The surface this binder covers is a run of helices on the BPM/SPOP BACK domain-containing protein from Bilateria, of which the sequence used here may be only one domain. SPOP proteins are best known as adaptors that bring substrates to a cullin-3 ubiquitin ligase. The covered face is mixed: a greasy strip of leucine, alanine, isoleucine and proline runs through it, interrupted by small hydroxyl side chains and edged by basic residues. The binder is a minibinder of 91 residues that lays two helices across this face. Structures and outcomes alike are computed here, not measured: each swap is judged in silico, by how favourably a model rates the resulting interface.

The target sequence is: MDLLVAADKYGLERLKAMCEKAVSSNLCEVNAAEVLVLADMHSAHQLKSLALKYICGHASAVKETAGWQNMIRRHPALALEVSTELLARATFPAPPLPVKRMTNE

The starting binder sequence is: MSRRERLERRARALNRAARRGNERPQRYLRVLRRLYAQRDAYRRAGLAGSPRGRYIQRQIAYYERQYAKANAPFIRALDAFLEVIEELERL

Folding the sequences together gives this model.
């Protein structure tokens, strides 16, 4: 909401219109990588965060899309942001295993 | 080590490899961005067919090939990383 207001106020009308279209029609597996690139390009921080979270929750499907393939070729630094978030999410659920230290004396 | 710990260590290593594999292609991307701006300026001026306009197009073709070769290790590391992440999610 606040991002759309800021975009309208400072002549980011294309971004505002595209954000409205994306919200009204579908952030989905097919378009998520393209939305992430667009949001990053226009400094739409809340939309970027939403797209990043969506991709990380649907990574298996999103990685097969043309938008993803284009992103890893043309925006590899953004692809690294995604991979870093995926790594963080994958490593949080693992509990420590304290018994390993003492087990074999 | 547990299977989870082995996979986590591998994911971290592959993410580091992807980060390293991104460094070399960034130089080529910077050159290409400058060349694309020059091409666009020449197109707006109606000079795309001029000797310099054609030279710019040849430079773009060369650097696109160099970028693709340099970026392939990054793409391979990222693909392997995603496979490990997928396996971790199934544990």
């Amino acid at each position: 909401m606040d991002l759309l207001v800021a975009a309208d106020k400072y002549g980011l009308e294309r971004l505002k219109a595209m954000c409205e279209k994306a919200v009204s029609s579908n952030l989905c597996e097919v378009n998520a990588a393209e939305v992430l690139v667009l949001a990053d390009m226009h400094s739409a921080h809340q939309l970027k965060s939403l797209a990043l979270k969506y991709i990380c929750g649907h990574a298996s499907a999103v990685k097969e899309t043309a938008g993803w393939q284009n992103m890893i070729r043309r925006h590899p630094a953004l692809a690294l942001e995604v991979s870093t978030e995926l790594l963080a999410r994958a490593t949080f659920p693992a509990p420590p295993l304290p018994v390993k230290r003492m087990t074999n004396e | 080590m547990s299977r989870r710990e082995r996979l986590e260590r591998r994911a971290r290593a592959l993410n580091r490899a992807a980060r390293r594999g991104n460094e070399r292609p960034q130089r080529y991307l910077r050159v290409l961005r400058r060349l694309y701006a020059q091409r666009d300026a020449y197109r707006r001026a109606g000079l795309a067919g001029s000797p310099r306009g054609r030279y710019i197009q040849r430079q773009i073709a060369y650097y696109e090939r160099q970028y693709a070769k340099a970026n392939a290790p990054f793409i391979r590391a990222l693909d392997a990383f995603l496979e490990v992440i997928e396996e971790l999610e199934r544990l």

In the starting model, the binder's first helix runs along the target's Pro76, Leu80, Ser83, Thr84, Leu87 and Thr91. Binder Leu29 sits against Pro76, Asn22 against Leu80, Arg12 against Leu87 and Glu8 against Thr91, while Asn15 hydrogen-bonds to Ser83 and Arg19 to Thr84. The second helix covers the rest. Its Tyr67 hydrogen-bonds to the backbone of target Arg73, Phe74 lies on Pro76 and Leu80, Ile75 and Leu78 lie on Ile72, and Phe81 fills the space around Ser83, Leu86 and Leu87. Near its end, Leu82 rests on Lys63 and Trp68, and Glu86 pairs its negative charge with Lys63 while also hydrogen-bonding to Ser60. This design is the first parent sequence; a candidate replaces it only when it is predicted to do better.

The first candidate carries Asn15Thr + Leu78Met. In the parent sequence, Asn15 hydrogen-bonds to target Ser83 and packs against Leu87, and Leu78 covers Ile72. Introducing Asn15Thr + Leu78Met will, the model predicts, lower binding to the target, so the parent sequence stands. The binder is now placed differently: Thr15 makes only slight contact with target Leu15, and Met78 rests on Cys19 and Val23. One inference is that the original side chains help hold the first placement, but the pair cannot be separated.

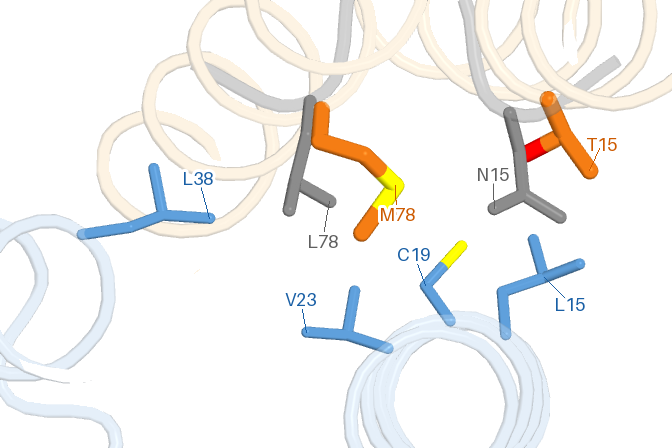
Asn15Thr + Leu78Met, with the old side chains in gray, the new ones in orange and target residues Leu15, Cys19, Val23 and Leu38 in blue; the old binder is laid onto the new pose. The close-ups each come from a single predicted structure, whose polar contacts are dashed; the text counts only contacts that most of the models share.

The next candidate combines Arg4His + Arg19Leu + Asn71Tyr. Arg4 lightly touches target Ala90, Arg19 hydrogen-bonds to Thr84, and Asn71 grazes Ile72 and Arg73. What the three swaps do, basically, is reduce the predicted binding, and the parent sequence is kept. The model does not place this variant reliably on the target, so there are no new contacts to read. Loss of the polar Arg19 side chain beside Thr84 may contribute, though nothing here isolates it.

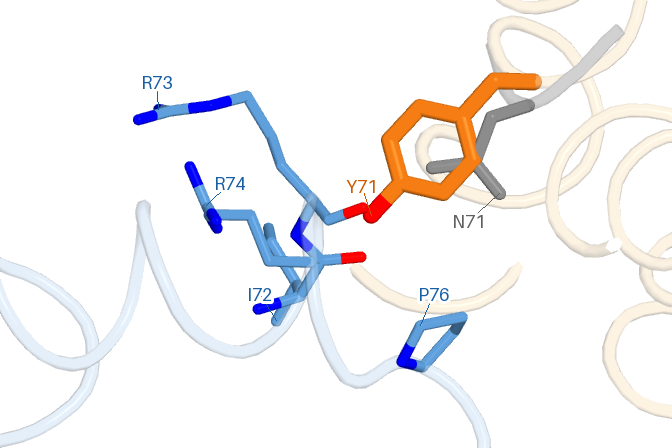
Asn71Tyr near target residues Ile72, Arg73, Arg74 and Pro76, with the variant laid onto the earlier design's pose.

Arg4Asn + Phe81Arg comes next. Arg4 again offers only its light touch on Ala90, whereas Phe81 is buried against Ser83, Leu86 and Leu87. With Arg4Asn + Phe81Arg in place, the binder appears, in the model, to underperform the parent sequence by a wide margin, and it is set aside. Its position on the target is again too uncertain for contacts to be described. The likelier reason is Arg81, which puts a positive charge where a large aromatic ring had met two leucines, but Arg4Asn travels with it.

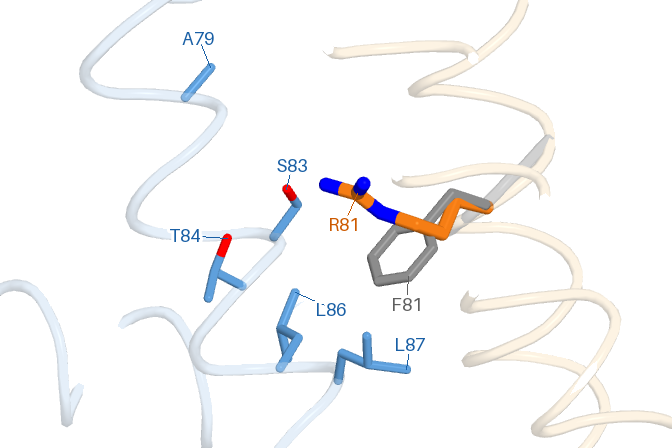
Phe81Arg near target residues Ala79, Ser83, Thr84, Leu86 and Leu87, with the variant laid onto the earlier design's pose.

Another candidate makes two conservative changes, Asn15Gln + Leu82Val. Asn15 bonds to Ser83 and packs on Leu87; Leu82 rests on Lys63 and Trp68. By the model's reckoning, the Asn15Gln + Leu82Val variant is a weaker binder than the parent sequence, which remains in use. Gln15 hydrogen-bonds to both Ser83 and Thr84 but no longer packs on Leu87, while Val82 keeps both its neighbours. Elsewhere, Ile85 gains Leu87 and Ala90, but Leu29 loses Pro76 and Ile75 loses Ile72. The extra hydrogen bond may not repay the lost apolar packing.

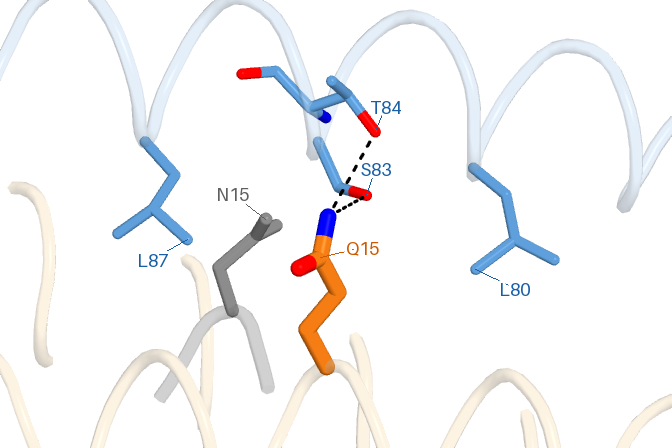
Asn15Gln near target residues Leu80, Ser83, Thr84 and Leu87.

Glu8Ile + Glu23Val removes two acidic residues from the first helix. Glu8 packs on target Thr91; Glu23 has no lasting contact with the target. Glu8Ile + Glu23Val in the binder: likely a much better binder than the parent sequence, as the model sees it, and both swaps are carried forward. Ile8 makes light contact with Leu87, Ala90 and Thr91, Val23 still touches nothing, and Asn15 now hydrogen-bonds to Thr84 as well as Ser83. An apolar side chain plausibly suits the Leu87 and Ala90 end of the site better than a charged one, but the contacts are too slight to explain so large a gain, and the two swaps are not tested apart.

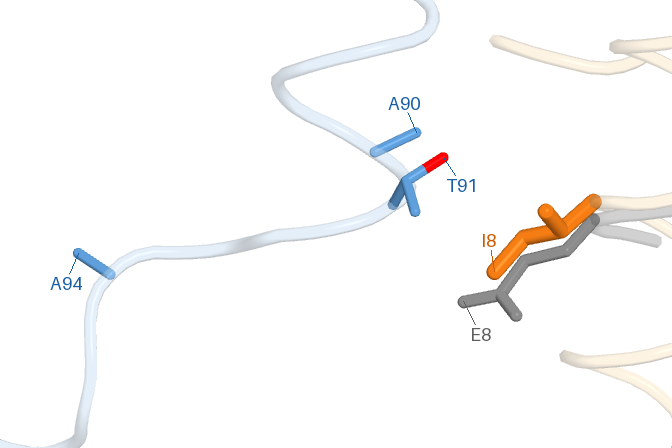
Glu8Ile near target residues Ala90, Thr91 and Ala94.

On this new parent sequence, a single swap, Ala18Leu, enlarges a small residue that just reaches target Leu80. Ala18Leu strengthens the predicted binding to the target, and it joins the parent sequence. Leu18 lightly touches Leu80 and Ser83. On the second helix, Asn71 gains a hydrogen bond to the backbone of Ile72, and Phe74 exchanges Leu80 for Ala79. The added bulk probably covers more of the apolar surface near Leu80, and because the swap is made alone, the predicted gain belongs to it.

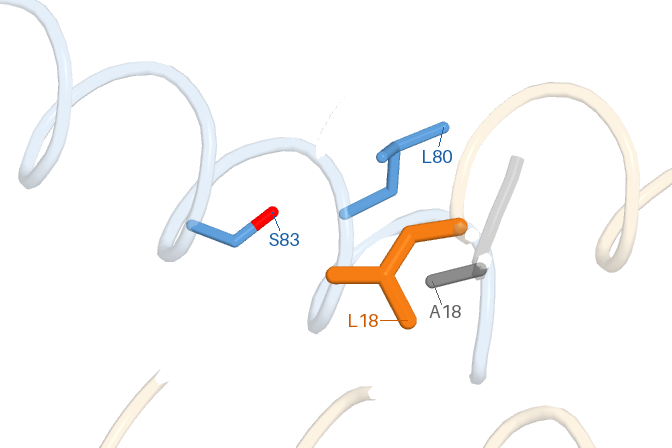
Ala18Leu near target residues Leu80 and Ser83.

Asn15Leu is also tried alone. In the parent sequence, Asn15 hydrogen-bonds to Ser83 and Thr84 and packs on Ser83 and Leu87. Introducing Asn15Leu will, by prediction, lower binding to the target sharply, so Asn15 is retained. Leu15 still packs on Ser83, Thr84 and Leu87, but it cannot hydrogen-bond to either hydroxyl, and Leu82 loses its packing on Lys63. The likely cost in this sequence is the loss of polar contact with Ser83 and Thr84.

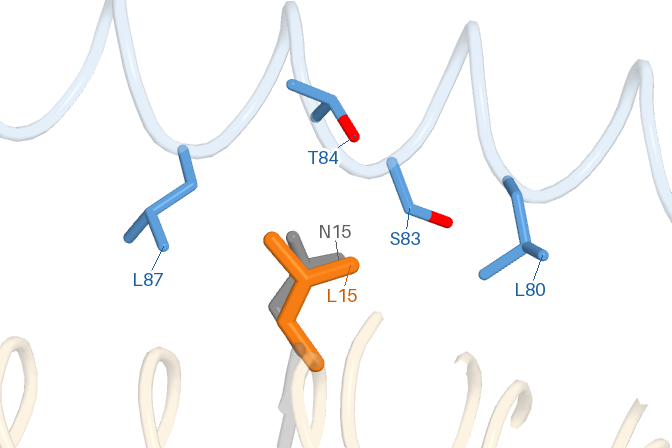
Asn15Leu near target residues Leu80, Ser83, Thr84 and Leu87.

Val31Pro + Asn71Phe pairs a residue with no lasting target contact, Val31, with Asn71, which hydrogen-bonds to the backbone of Ile72 and Arg73. What Val31Pro + Asn71Phe does, basically, is reduce the predicted binding by a large amount, and neither swap is kept. Phe71 packs on Arg73 and Pro76, Pro31 touches nothing, and Leu29 loses Pro76. Proline fits poorly inside a helix, so Pro31 may disturb the first helix near Leu29; the lost hydrogen bonds of Asn71 could matter too.

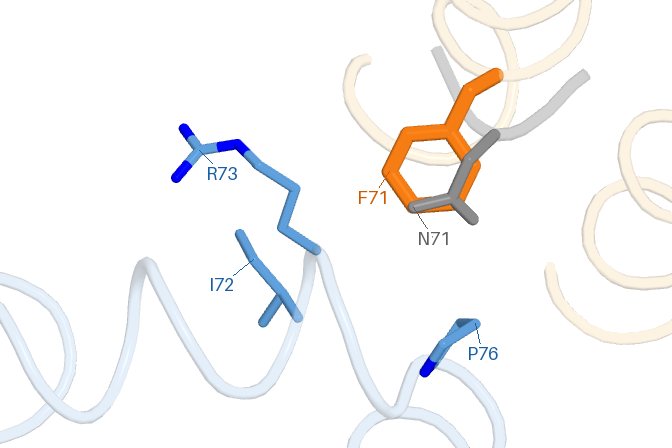
Asn71Phe near target residues Ile72, Arg73 and Pro76.

Arg12Trp + Asn22Phe brings two aromatic residues to the first helix. Arg12 packs on Leu87 and Asn22 on Leu80. With Arg12Trp + Asn22Phe in place, the binder appears to match the parent sequence in the model's prediction, and the parent sequence is left as it is. Trp12 keeps Leu87 and adds a hydrogen bond to Thr91, and Phe22 spreads over Pro76, Ala77 and Leu80. Asn15, however, loses its packing on Ser83 and its hydrogen bond to Thr84, which may offset the new contacts.

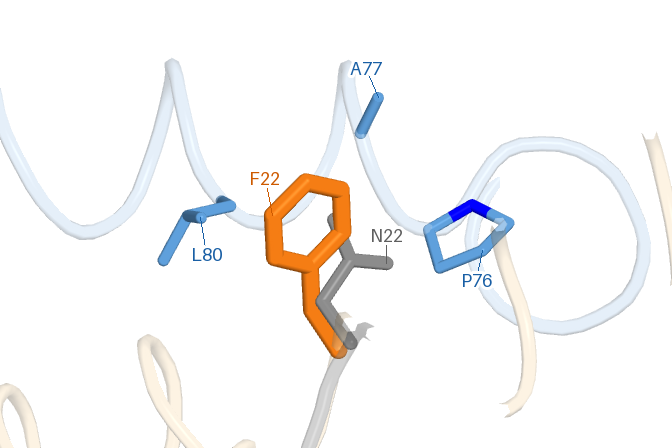
Asn22Phe near target residues Pro76, Ala77 and Leu80.

Asn15Leu + Asn22Phe + Ala70Val follows. Asn15 has its hydrogen bonds to Ser83 and Thr84, Asn22 its packing on Leu80, and Ala70 no steady contact. By the model's reckoning, the Asn15Leu + Asn22Phe + Ala70Val variant is a weaker binder than the parent sequence, which stays. Leu15 packs on Ser83, Thr84 and Leu87, Phe22 reaches Pro76, Ala77 and Leu80, and Val70 remains out of contact. Meanwhile Tyr67 loses its packing on Arg73, and Asn71 its hydrogen bond to the backbone of Ile72. The added apolar packing may not make up for the lost polar contacts.

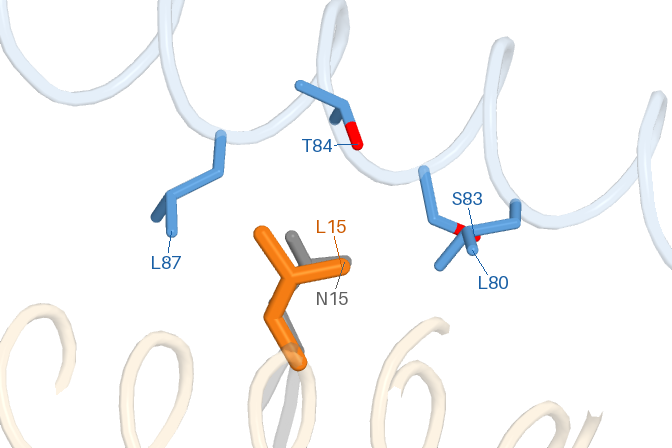
Asn15Leu near target residues Leu80, Ser83, Thr84 and Leu87.

Arg33His + Ile75Glu changes one residue on each helix. Arg33 brushes target Arg74 and His75, and Ile75 packs on Ile72 and Arg73. Arg33His + Ile75Glu in the binder: likely a poorer binder than the parent sequence, according to the model, and it is not adopted. His33 loses its target contact, and Glu75 merely grazes Ile72 and Arg73. Exchanging an apolar side chain for a charged one beside Ile72 may cost packing that nothing else in this variant replaces.

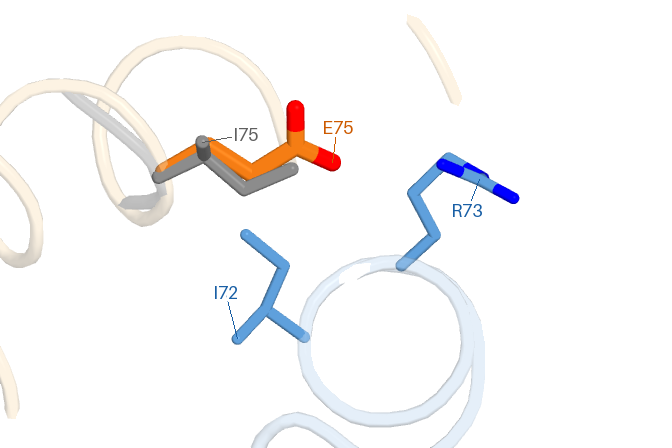
Ile75Glu near target residues Ile72 and Arg73.

Pro25Ala + Asn71Phe + Ile75Glu brings three swaps together. Pro25 lightly touches Pro76, Asn71 hydrogen-bonds to the backbone of Ile72 and Arg73, and Ile75 packs on the same two residues. Pro25Ala + Asn71Phe + Ile75Glu strengthens the predicted binding to the target, and all three swaps enter the parent sequence. Ala25 packs on Pro76, Phe71 covers Ile72 and Arg73, and Glu75 only skims Gln69 and Ile72. Asn22 gains packing on Ala77 and a hydrogen bond to its backbone, while Tyr67 loses its packing on Arg73. Phe71 may take over the apolar cover that Ile75 gave, but the gain belongs to the trio.

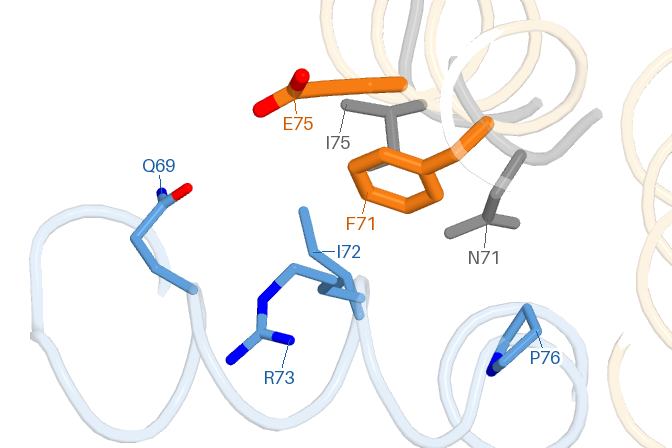
Asn71Phe + Ile75Glu near target residues Gln69, Ile72, Arg73 and Pro76.

Glu87Gln swaps an acid for its neutral counterpart at a second-helix position with no lasting target contact. Introducing Glu87Gln will, the model predicts, leave binding to the target essentially intact, and Glu87 is kept. Gln87 makes no steady contact either, so the result probably reflects a side chain that lies outside the interface.

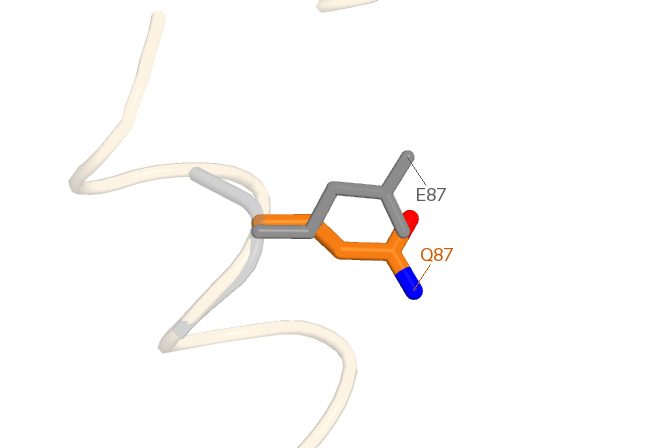
Glu87Gln, with no target residue close enough to be drawn.

Glu75Ala then trims the glutamate that skims Gln69 and Ile72. What Glu75Ala does, basically, is leave the predicted binding about as it was, and the parent sequence keeps Glu75. Ala75 has no steady contact with the target. The lost touches were slight, so they probably contributed little, and the charge at this position seems unnecessary.

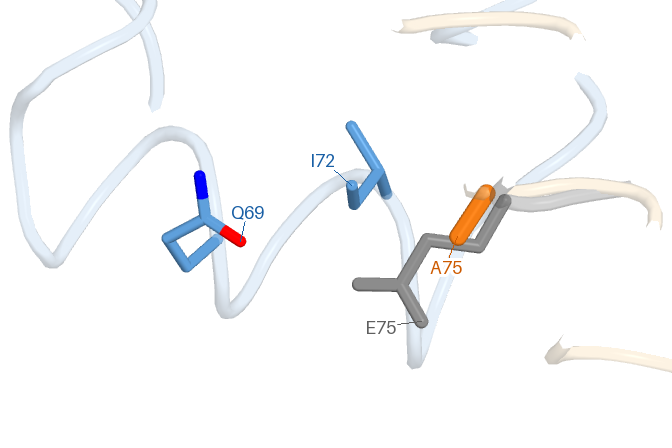
Glu75Ala near target residues Gln69 and Ile72.

Asn15Leu returns alone, now on a parent sequence that also carries Ala25, Phe71 and Glu75. Asn15 still hydrogen-bonds to Ser83 and Thr84 and packs on Ser83 and Leu87. With Asn15Leu in place, the binder appears, by prediction, to roughly match the parent sequence, and Asn15 stays. Leu15 packs on Ser83 and Thr84 but gives up Leu87 and the hydrogen bonds. Arg4 gains a hydrogen bond to the backbone of Thr91, Ile85 packs on Leu87 and Leu88 on Ala90, although Leu78 loses Trp68. These gains may offset the lost polar contacts in this setting.

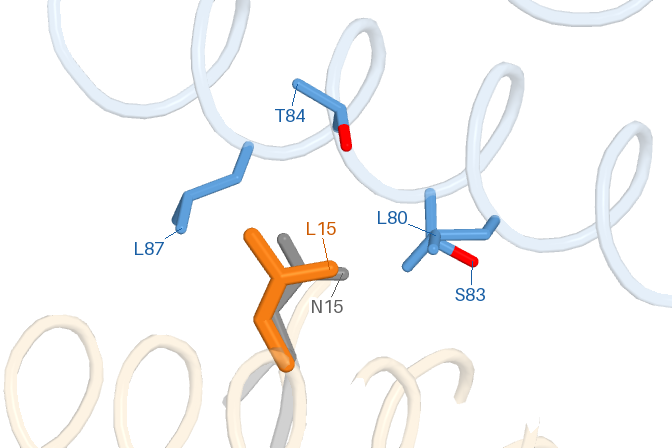
Asn15Leu near target residues Leu80, Ser83, Thr84 and Leu87.

Tyr67Ile + Ile85Phe alters two contact residues of the second helix. Tyr67 hydrogen-bonds to the backbone of Arg73, and Ile85 packs on Leu86. By the model's reckoning, the Tyr67Ile + Ile85Phe variant is a far weaker binder than the parent sequence, and it is dropped. Ile67 makes no steady contact, while Phe85 packs on Leu86 and Ala90. Phe71 trades Ile72 for Pro76, and Glu75 packs on Ile72 and forms a salt bridge with Arg73. Loss of the tyrosine's hydrogen bond is the likelier reason, since isoleucine cannot replace it, though the two swaps are not separated.

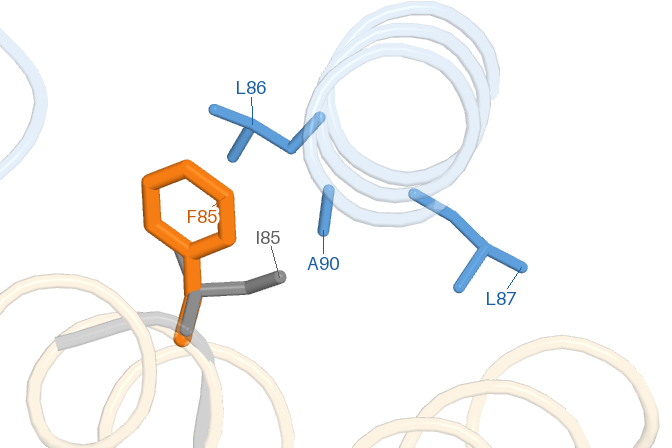
Ile85Phe near target residues Leu86, Leu87 and Ala90.

The best design overall is therefore the parent sequence carrying Glu8Ile, Ala18Leu, Glu23Val, Pro25Ala, Asn71Phe and Ile75Glu, predicted to bind far better than the starting design. Its sequence is: MSRRERLIRRARALNRALRRGNVRAQRYLRVLRRLYAQRDAYRRAGLAGSPRGRYIQRQIAYYERQYAKAFAPFERALDAFLEVIEELERL

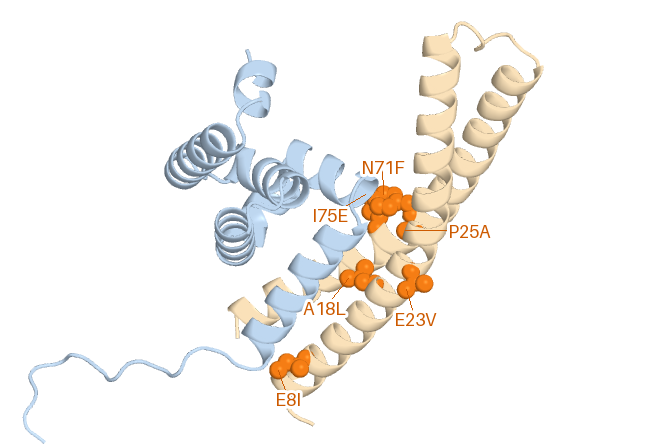
The whole final complex, with the target in pale blue, the binder in pale orange and the side chains that differ from the start shown as orange spheres.

What this target wants from a binder, as far as the predictions favor anything, is an apolar core with a few well-placed polar contacts. On the second helix, position 81 sits on Ser83, Leu86 and Leu87 and favors a large aromatic; a positive charge there coincides with a large predicted loss, albeit alongside a change at position 4. Position 67 favors tyrosine, which reaches the backbone of Arg73. Leu82 and Glu86 serve the Lys63 corner, where an acid suits the lysine's charge, although Glu86 itself is never varied. Phenylalanine at 71 can cover Ile72 and Arg73, but it fares well only in the company of Ala25 and Glu75, and position 75 accepts glutamate or alanine equally in that setting.

On the first helix, leucine at 18 is the one gain that a single swap isolates. An apolar residue at 8 looks favorable near Leu87 and Ala90, with the doubt that Glu23Val came with it. Position 15 faces Ser83 and Thr84, and asparagine is the safest choice: no replacement improves on it, though the predicted cost of leucine runs from large to negligible depending on the surrounding sequence. Phenylalanine at 22 gains contacts without a predicted benefit in either combination tried. The predictions also advise against placing proline at 31 within the first helix, a caution that rests on one paired candidate, and against counting new contacts as gains without asking which older ones they displace.